# Side-chain changes in a minibinder against an OsmC family peroxiredoxin

The target is a Bacteroidota protein annotated as an OsmC family peroxiredoxin, or possibly one domain of it.

Target sequence: MEHNHIIEDTAQLVASEFELAPFAEPEMTEEALLLALSNCIADMIQYRLEYLLSLMYRLDIDERKVNLALSPLAEEPANIGLARLVIERQKRRAFTKKHYRPGKITDEDWEF

The site consists mostly of helices, with some loop residues, and mixes hydrophobic and polar side chains. The binder has 86 residues.

Starting sequence: RRRGRVSERTVPFTARDGSRYRAVIREREADDGGRPPTRLVTVRDAADNRVAAYYESPRRAFLAARPDVSRAALAELAAIALELLR

A model of the two together, with the target as the first chain:
Amino acid sequence: MEHNHIIEDTAQLVASEFELAPFAEPEMTEEALLLALSNCIADMIQYRLEYLLSLMYRLDIDERKVNLALSPLAEEPANIGLARLVIERQKRRAFTKKHYRPGKITDEDWEF
Amino acid sequence: RRRGRVSERTVPFTARDGSRYRAVIREREADDGGRPPTRLVTVRDAADNRVAAYYESPRRAFLAARPDVSRAALAELAAIALELLR
Repeated sequence: MEHNHIIEDTAQLVASEFELAPFAEPEMTEEALLLALSNCIADMIQYRLEYLLSLMYRLDIDERKVNLALSPLAEEPANIGLARLVIERQKRRAFTKKHYRPGKITDEDWEF
Repeated sequence: RRRGRVSERTVPFTARDGSRYRAVIREREADDGGRPPTRLVTVRDAADNRVAAYYESPRRAFLAARPDVSRAALAELAAIALELLR
């Protein structure tokens, strides 16, 4: 129950940040979101890499993790690795929004 | 004229399994704005779908791939992209 709601909220956050078309799928899964975002990031790498990097920064994604994903040491293709980082970040935002705690935890400090 | 020049070339190649691809190689020279030189190889299949890419600058080097490209296929395509950049 809660897991599916979080993924739908995450997909909405991702779609707004990455200008994805509204999904046509009636049920959004994390795997489907990963595939869609991975393809979007691959296009951004080809055409708008500097914008993509600035977006990672604006999303407050750990720069060291971004740099690792964009390195020869990465275990996955960069577009897939970056997509995972974005989804994990946006899941934390969706979870924090749902479990509102004013003044107690920032997004970076939220424990999972 | 020399600053920020971008060049592009296309090189057809055949993978070990007989599949035909085109490598689109785009290179940008360093410019006066302090931007480092970059090289991008985009690998397209016979249907013109992007299946993989290789990006390189002094700071970064990485691969991108469609999620359905096998690890073995990606490794071969990456090796060919690196040879084309030599």

Each round makes one change to the current lead, the best design so far. All structures and binding effects are computed, and however reasonable they seem, none has been measured.

## Round 1: P to L at position 67

Binder P67, in a loop, rests against target L35. With leucine, the design ranks far lower. No reliable complex is predicted, perhaps because the loop needs proline's rigidity.

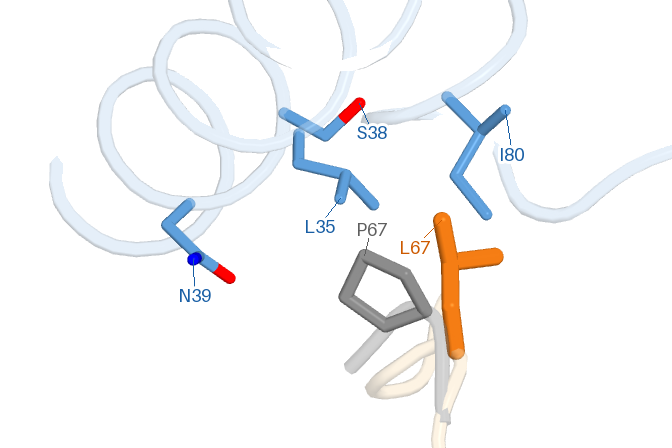
P to L at position 67, overlaid on the lead's pose near target L35 and I80, with the old side chain gray, the new one orange and target residues blue. Here and below, any dashes link polar atoms that lie close in one sampled model; a bond that most other predictions lack is treated as absent in the text.

## Round 2: F to L at position 62

On strand 5, binder F62 contacts target I45, L70 and A78. The leucine variant is a much poorer predicted binder, and its placement is uncertain. Leucine is hydrophobic but probably too small to replace the ring.

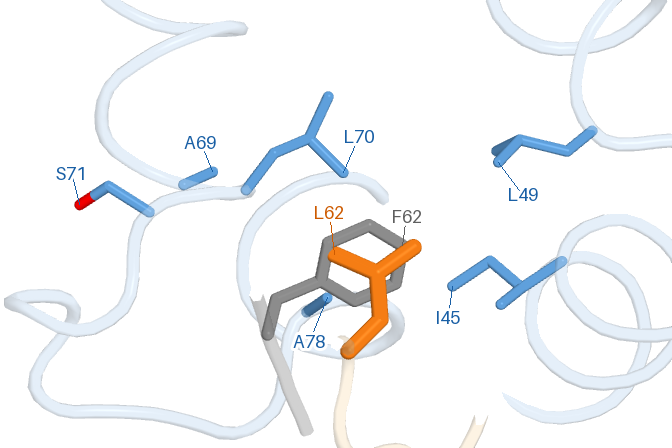
F to L at position 62, among target I45, L70 and A78.

## Round 3: R to I at position 60

Binder R60, also on strand 5, hydrogen-bonds to target N67. Isoleucine makes binding far less likely, by the model. No clear binding mode emerges, plausibly because a hydrocarbon side chain cannot supply that bond.

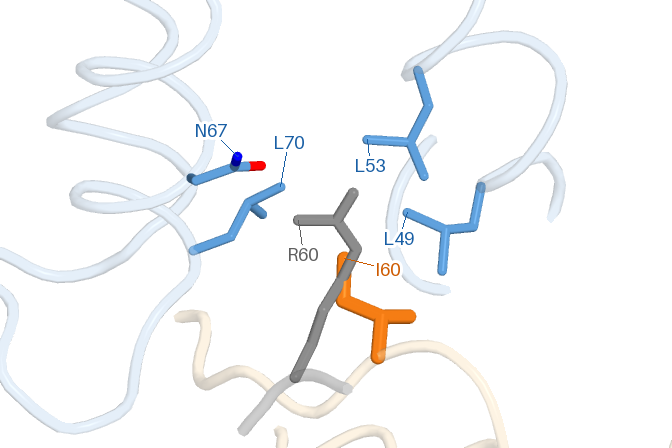
R to I at position 60, near target L53, N67 and L70.

## Round 4: A to H at position 64

Binder A64 lies on strand 5 against target N79. Histidine is greatly inferior by the score and leaves the complex poorly defined. Its ring may not fit where the chains approach so closely.

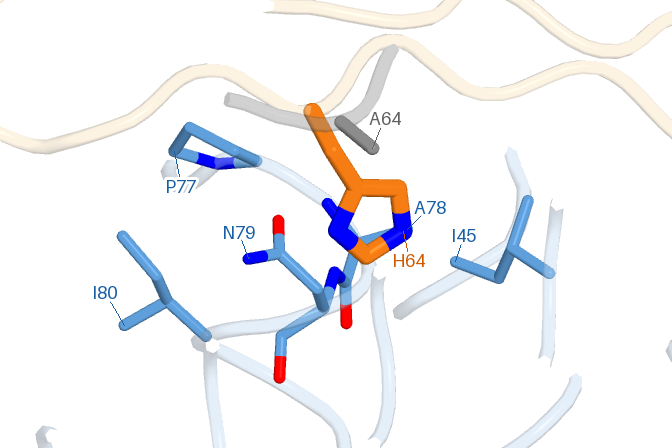
A to H at position 64, overlaid on the lead's pose near target A78 and N79.

## Round 5: F to R at position 62

Arginine replaces the binder ring that covers target I45, L70 and A78. This design is expected to be a far weaker binder. It lacks a dependable pose, consistent with the cost of burying charge in a nonpolar patch.

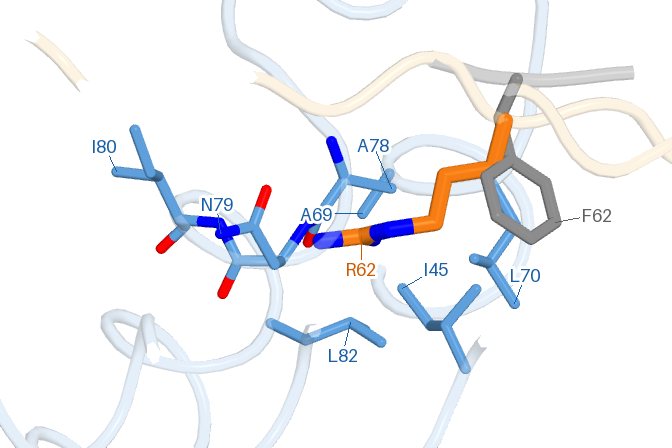
F to R at position 62, overlaid on the lead's pose near target I45, L70 and A78.

## Round 6: R to P at position 35

Binder loop residue R35 forms a salt bridge with target E50. The proline variant ranks much lower and cannot be placed reliably. Either the lost charge or the constrained backbone could be responsible.

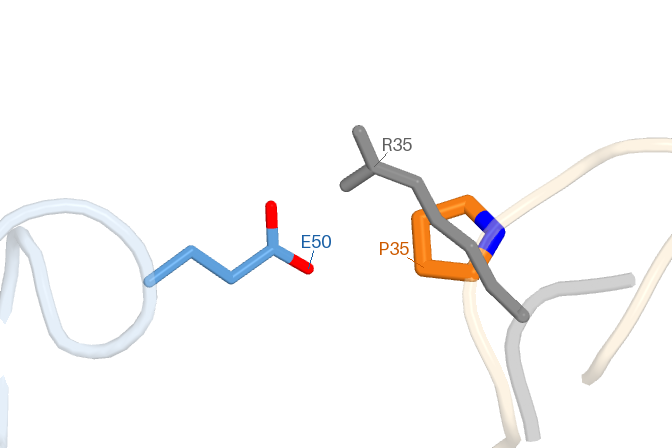
R to P at position 35, overlaid on the lead's pose beside target E50.

## Round 7: R to A at position 60

Alanine trims binder R60, the partner of target N67, to a methyl group. By the model, the result is much less likely to bind. Its position is unresolved, and because alanine adds no bulk, lost interactions are a likelier cause than crowding.

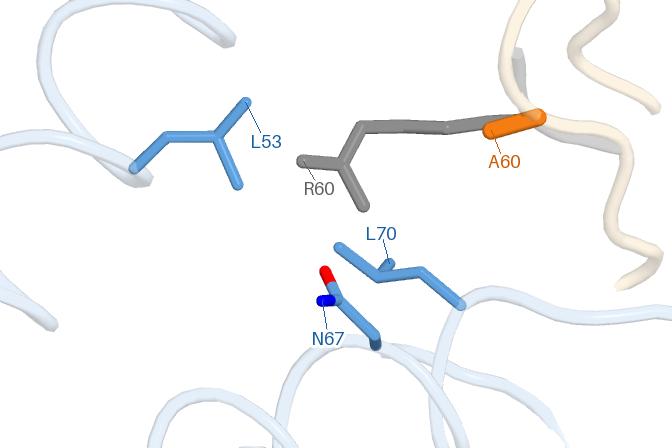
R to A at position 60, overlaid on the lead's pose near target L53, N67 and L70.

## Round 8: A to V at position 61

Binder A61, on strand 5, only grazes target L70, S71 and P72. Valine gives a far poorer predicted binder, with no settled pose. Its branched side chain may crowd this target loop.

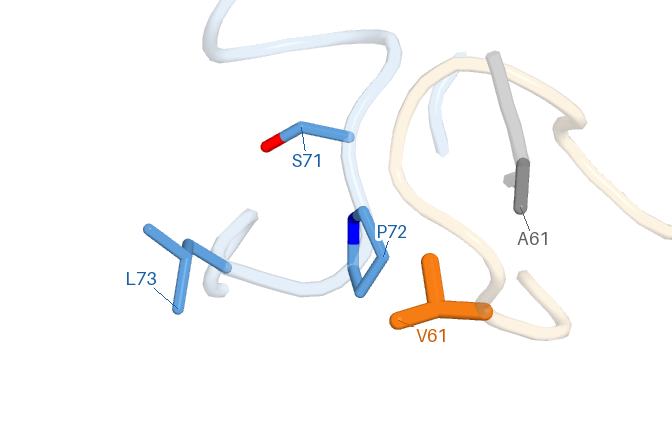
A to V at position 61, overlaid on the lead's pose near target S71 and P72.

## Round 9: A to N at position 64

Asparagine replaces the binder alanine that sits against target N79. The design ranks far below the current lead, and its docking is uncertain. As with histidine, a larger, polar group seems hard to accommodate.

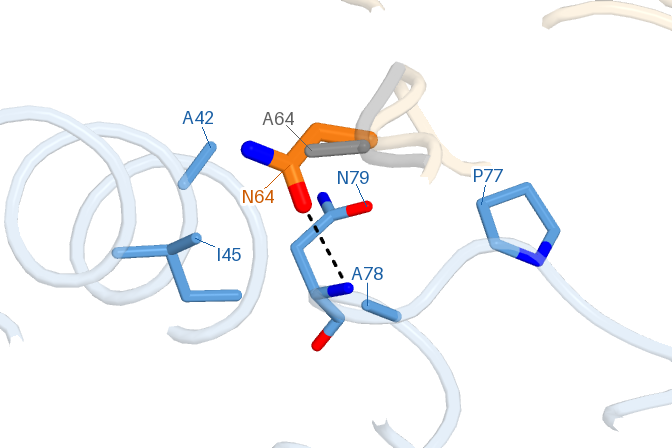
A to N at position 64, near target P77, A78 and N79.

## Round 10: R to E at position 50

Binder loop residue R50 lies against target A42 and D43, forms a salt bridge with D43 and hydrogen-bonds to Q46. With glutamate, much weaker binding is expected. No convincing complex forms, probably because arginine's contacts are lost and the new charge repels D43. The starting design remains the current lead.

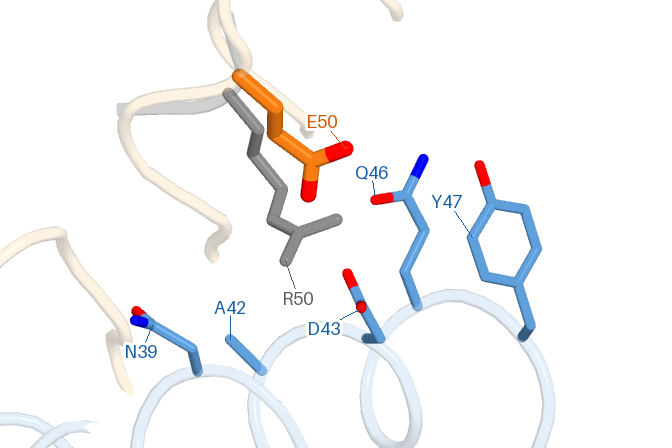
R to E at position 50, overlaid on the lead's pose near target A42, D43 and Q46.

## Round 11: T to V at position 42

Binder T42, on strand 3, makes glancing contact with target Q46. The valine variant ranks higher and becomes the current lead. Its contact with Q46 is just as light, so the contacts do not explain the gain. Swapping a hydroxyl for a methyl may help the binder's sheet pack.

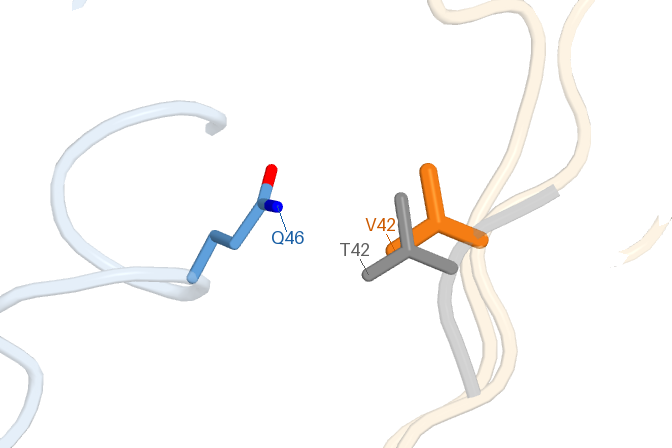
T to V at position 42, beside target Q46.

## Round 12: P to L at position 67, with V42

In the current lead, binder P67 touches target L35 and I80. Leucine is far inferior by the score in this background too. The pose is again uncertain, suggesting that V42 cannot offset the loss of proline.

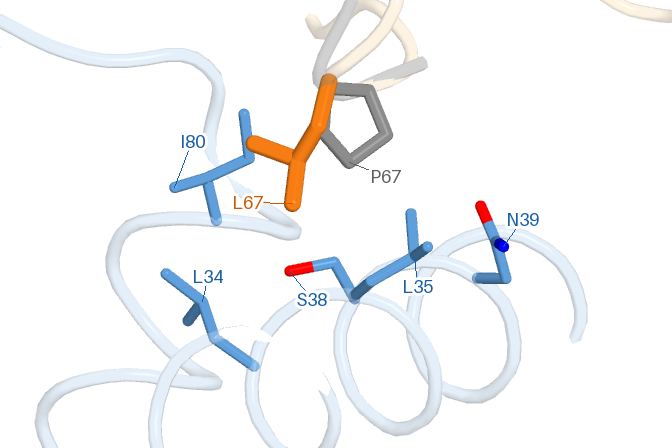
P to L at position 67, overlaid on the lead's pose near target L34, L35 and I80.

## Round 13: A to I at position 81

Binder A81, in helix 1, has no consistent contact with the target. Isoleucine makes the design more likely to bind, by the model, and is carried forward with V42. It makes no lasting contact either, so any benefit is presumably indirect, perhaps through packing within the binder.

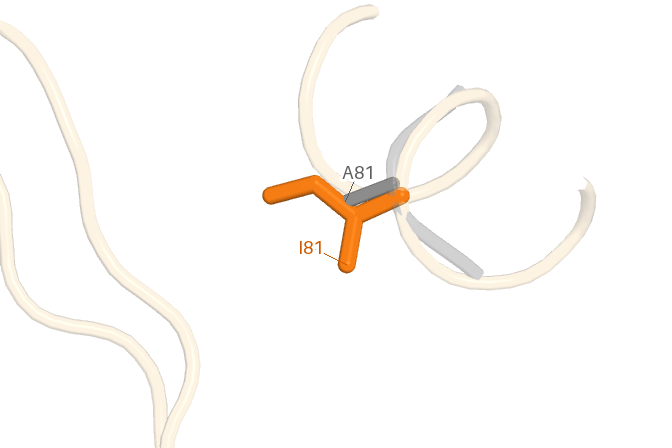
A to I at position 81, with no target residue close enough to draw.

## Round 14: V to A at position 42

Binder V42 now rests against target Q46. Alanine yields a much poorer predicted binder, without a well-defined complex. Valine and threonine are both beta-branched and suit strands, so alanine may remove support for the sheet as well as contact surface.

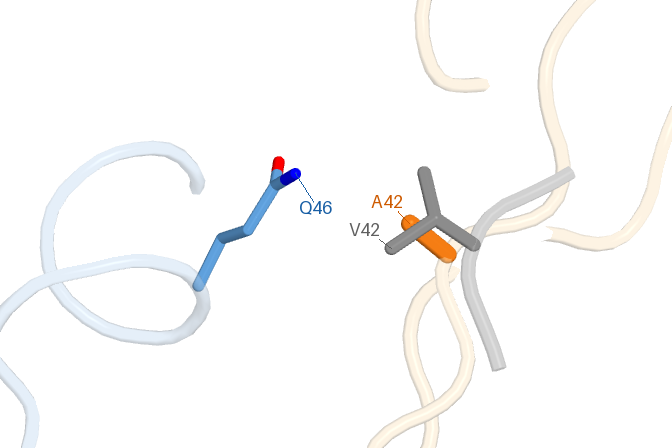
V to A at position 42, overlaid on the lead's pose beside target Q46.

## Round 15: P to I at position 67

Isoleucine replaces the binder proline that meets target L35 and I80. The variant ranks far lower, and its orientation is unclear. Together with leucine, this suggests that hydrophobicity cannot substitute for proline's shape.

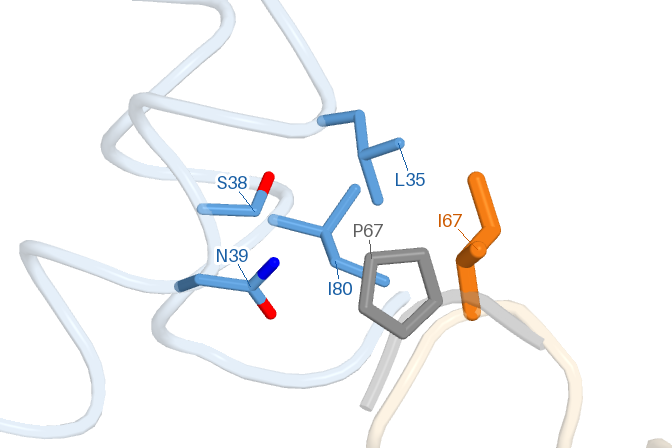
P to I at position 67, overlaid on the lead's pose near target L35 and I80.

## Round 16: R to K at position 50

Binder R50 engages target A42, D43 and Q46 through packing, a salt bridge and a hydrogen bond. The lysine variant is expected to be a much weaker binder. It keeps the bridge to D43 and the bond to Q46 but loses the packing against A42 and D43. Charge alone therefore seems insufficient without arginine's broad, flat guanidinium group.

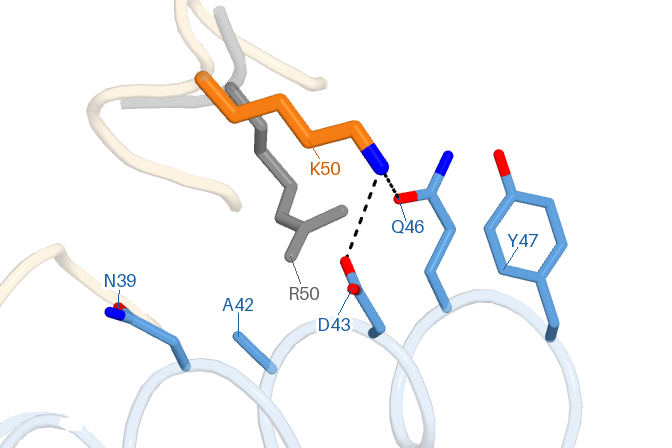
R to K at position 50, near target A42, D43 and Q46.

## Round 17: R to M at position 60

Methionine replaces the binder arginine that hydrogen-bonds to target N67. By the score, it is far inferior, and no trustworthy pose results. Even a long nonpolar chain fares like isoleucine and alanine, pointing to a need for arginine's polar tip.

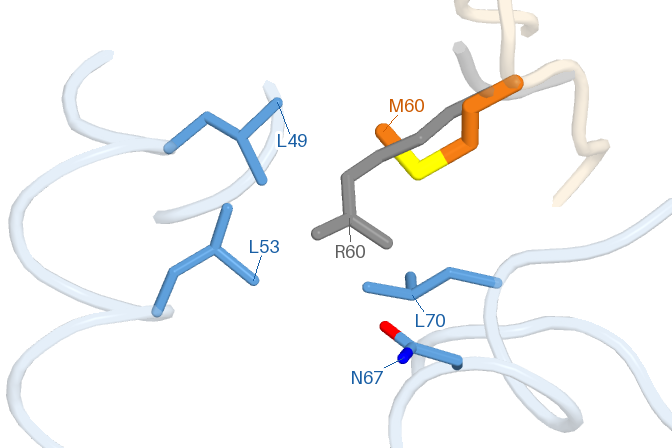
R to M at position 60, overlaid on the lead's pose near target L53, N67 and L70.

## Round 18: A to I at position 53

Binder A53, on strand 4, has no persistent target contact. Isoleucine gives a better predicted binder and is kept. It reaches target A42 and I45, while binder L40 loses its contact with target Q46. The added hydrophobic packing probably outweighs that loss.

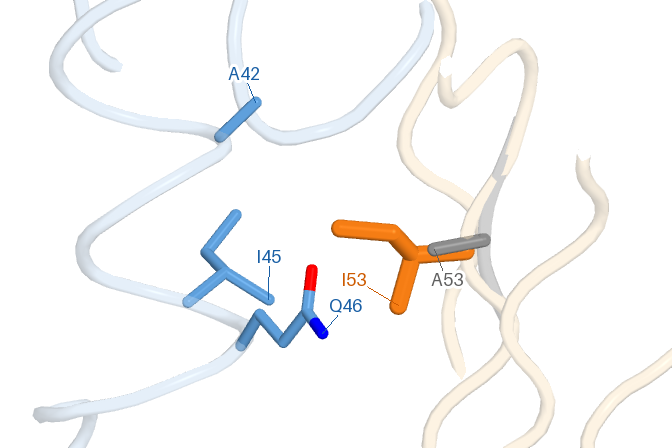
A to I at position 53, near target A42, I45 and Q46.

## The design with V42, I53 and I81

The best design overall combines T to V at position 42, A to I at position 53 and A to I at position 81. It ranks far higher than the start, and its interface is predicted with confidence.

Final sequence: RRRGRVSERTVPFTARDGSRYRAVIREREADDGGRPPTRLVVVRDAADNRVAIYYESPRRAFLAARPDVSRAALAELAAIILELLR

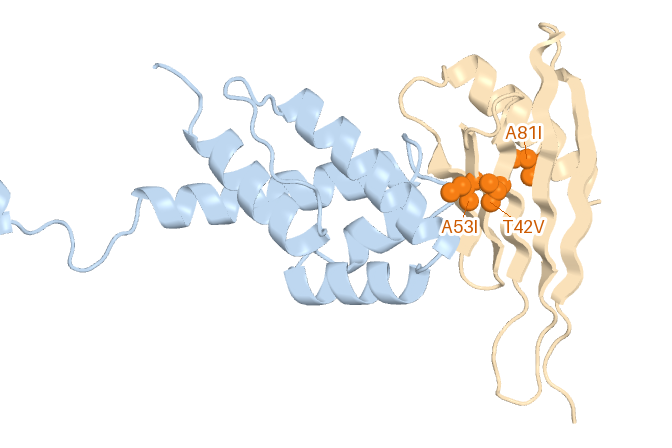
The final complex, with the target pale blue, the binder pale orange and side chains that differ from the start as orange spheres.

## What the predictions favor

The modelled interface centers on binder strand 5. L63 makes a backbone-to-backbone hydrogen bond with target A78, and A65 a backbone hydrogen bond to target N79. The predictions favor an aromatic ring at 62, covering target I45, L49, L70 and A78, with small residues at 61 and 64. They prefer arginine at 60, which bonds to target N67 and lies against L53 and L70, and at 50, facing target D43 and Q46.

Around this center, they favor proline at 67 against target L35, valine at 42 beside target Q46, and isoleucine at 53 over target A42 and I45. Isoleucine at 81 helps without steady target contact.

Changes to avoid in the binder are added bulk at 61 or 64, leucine or arginine at 62, nonpolar residues at 60, glutamate or even lysine at 50, alanine at 42, and leucine or isoleucine at 67. Proline at 35 is also disfavored, although the starting salt bridge there is not among the final contacts.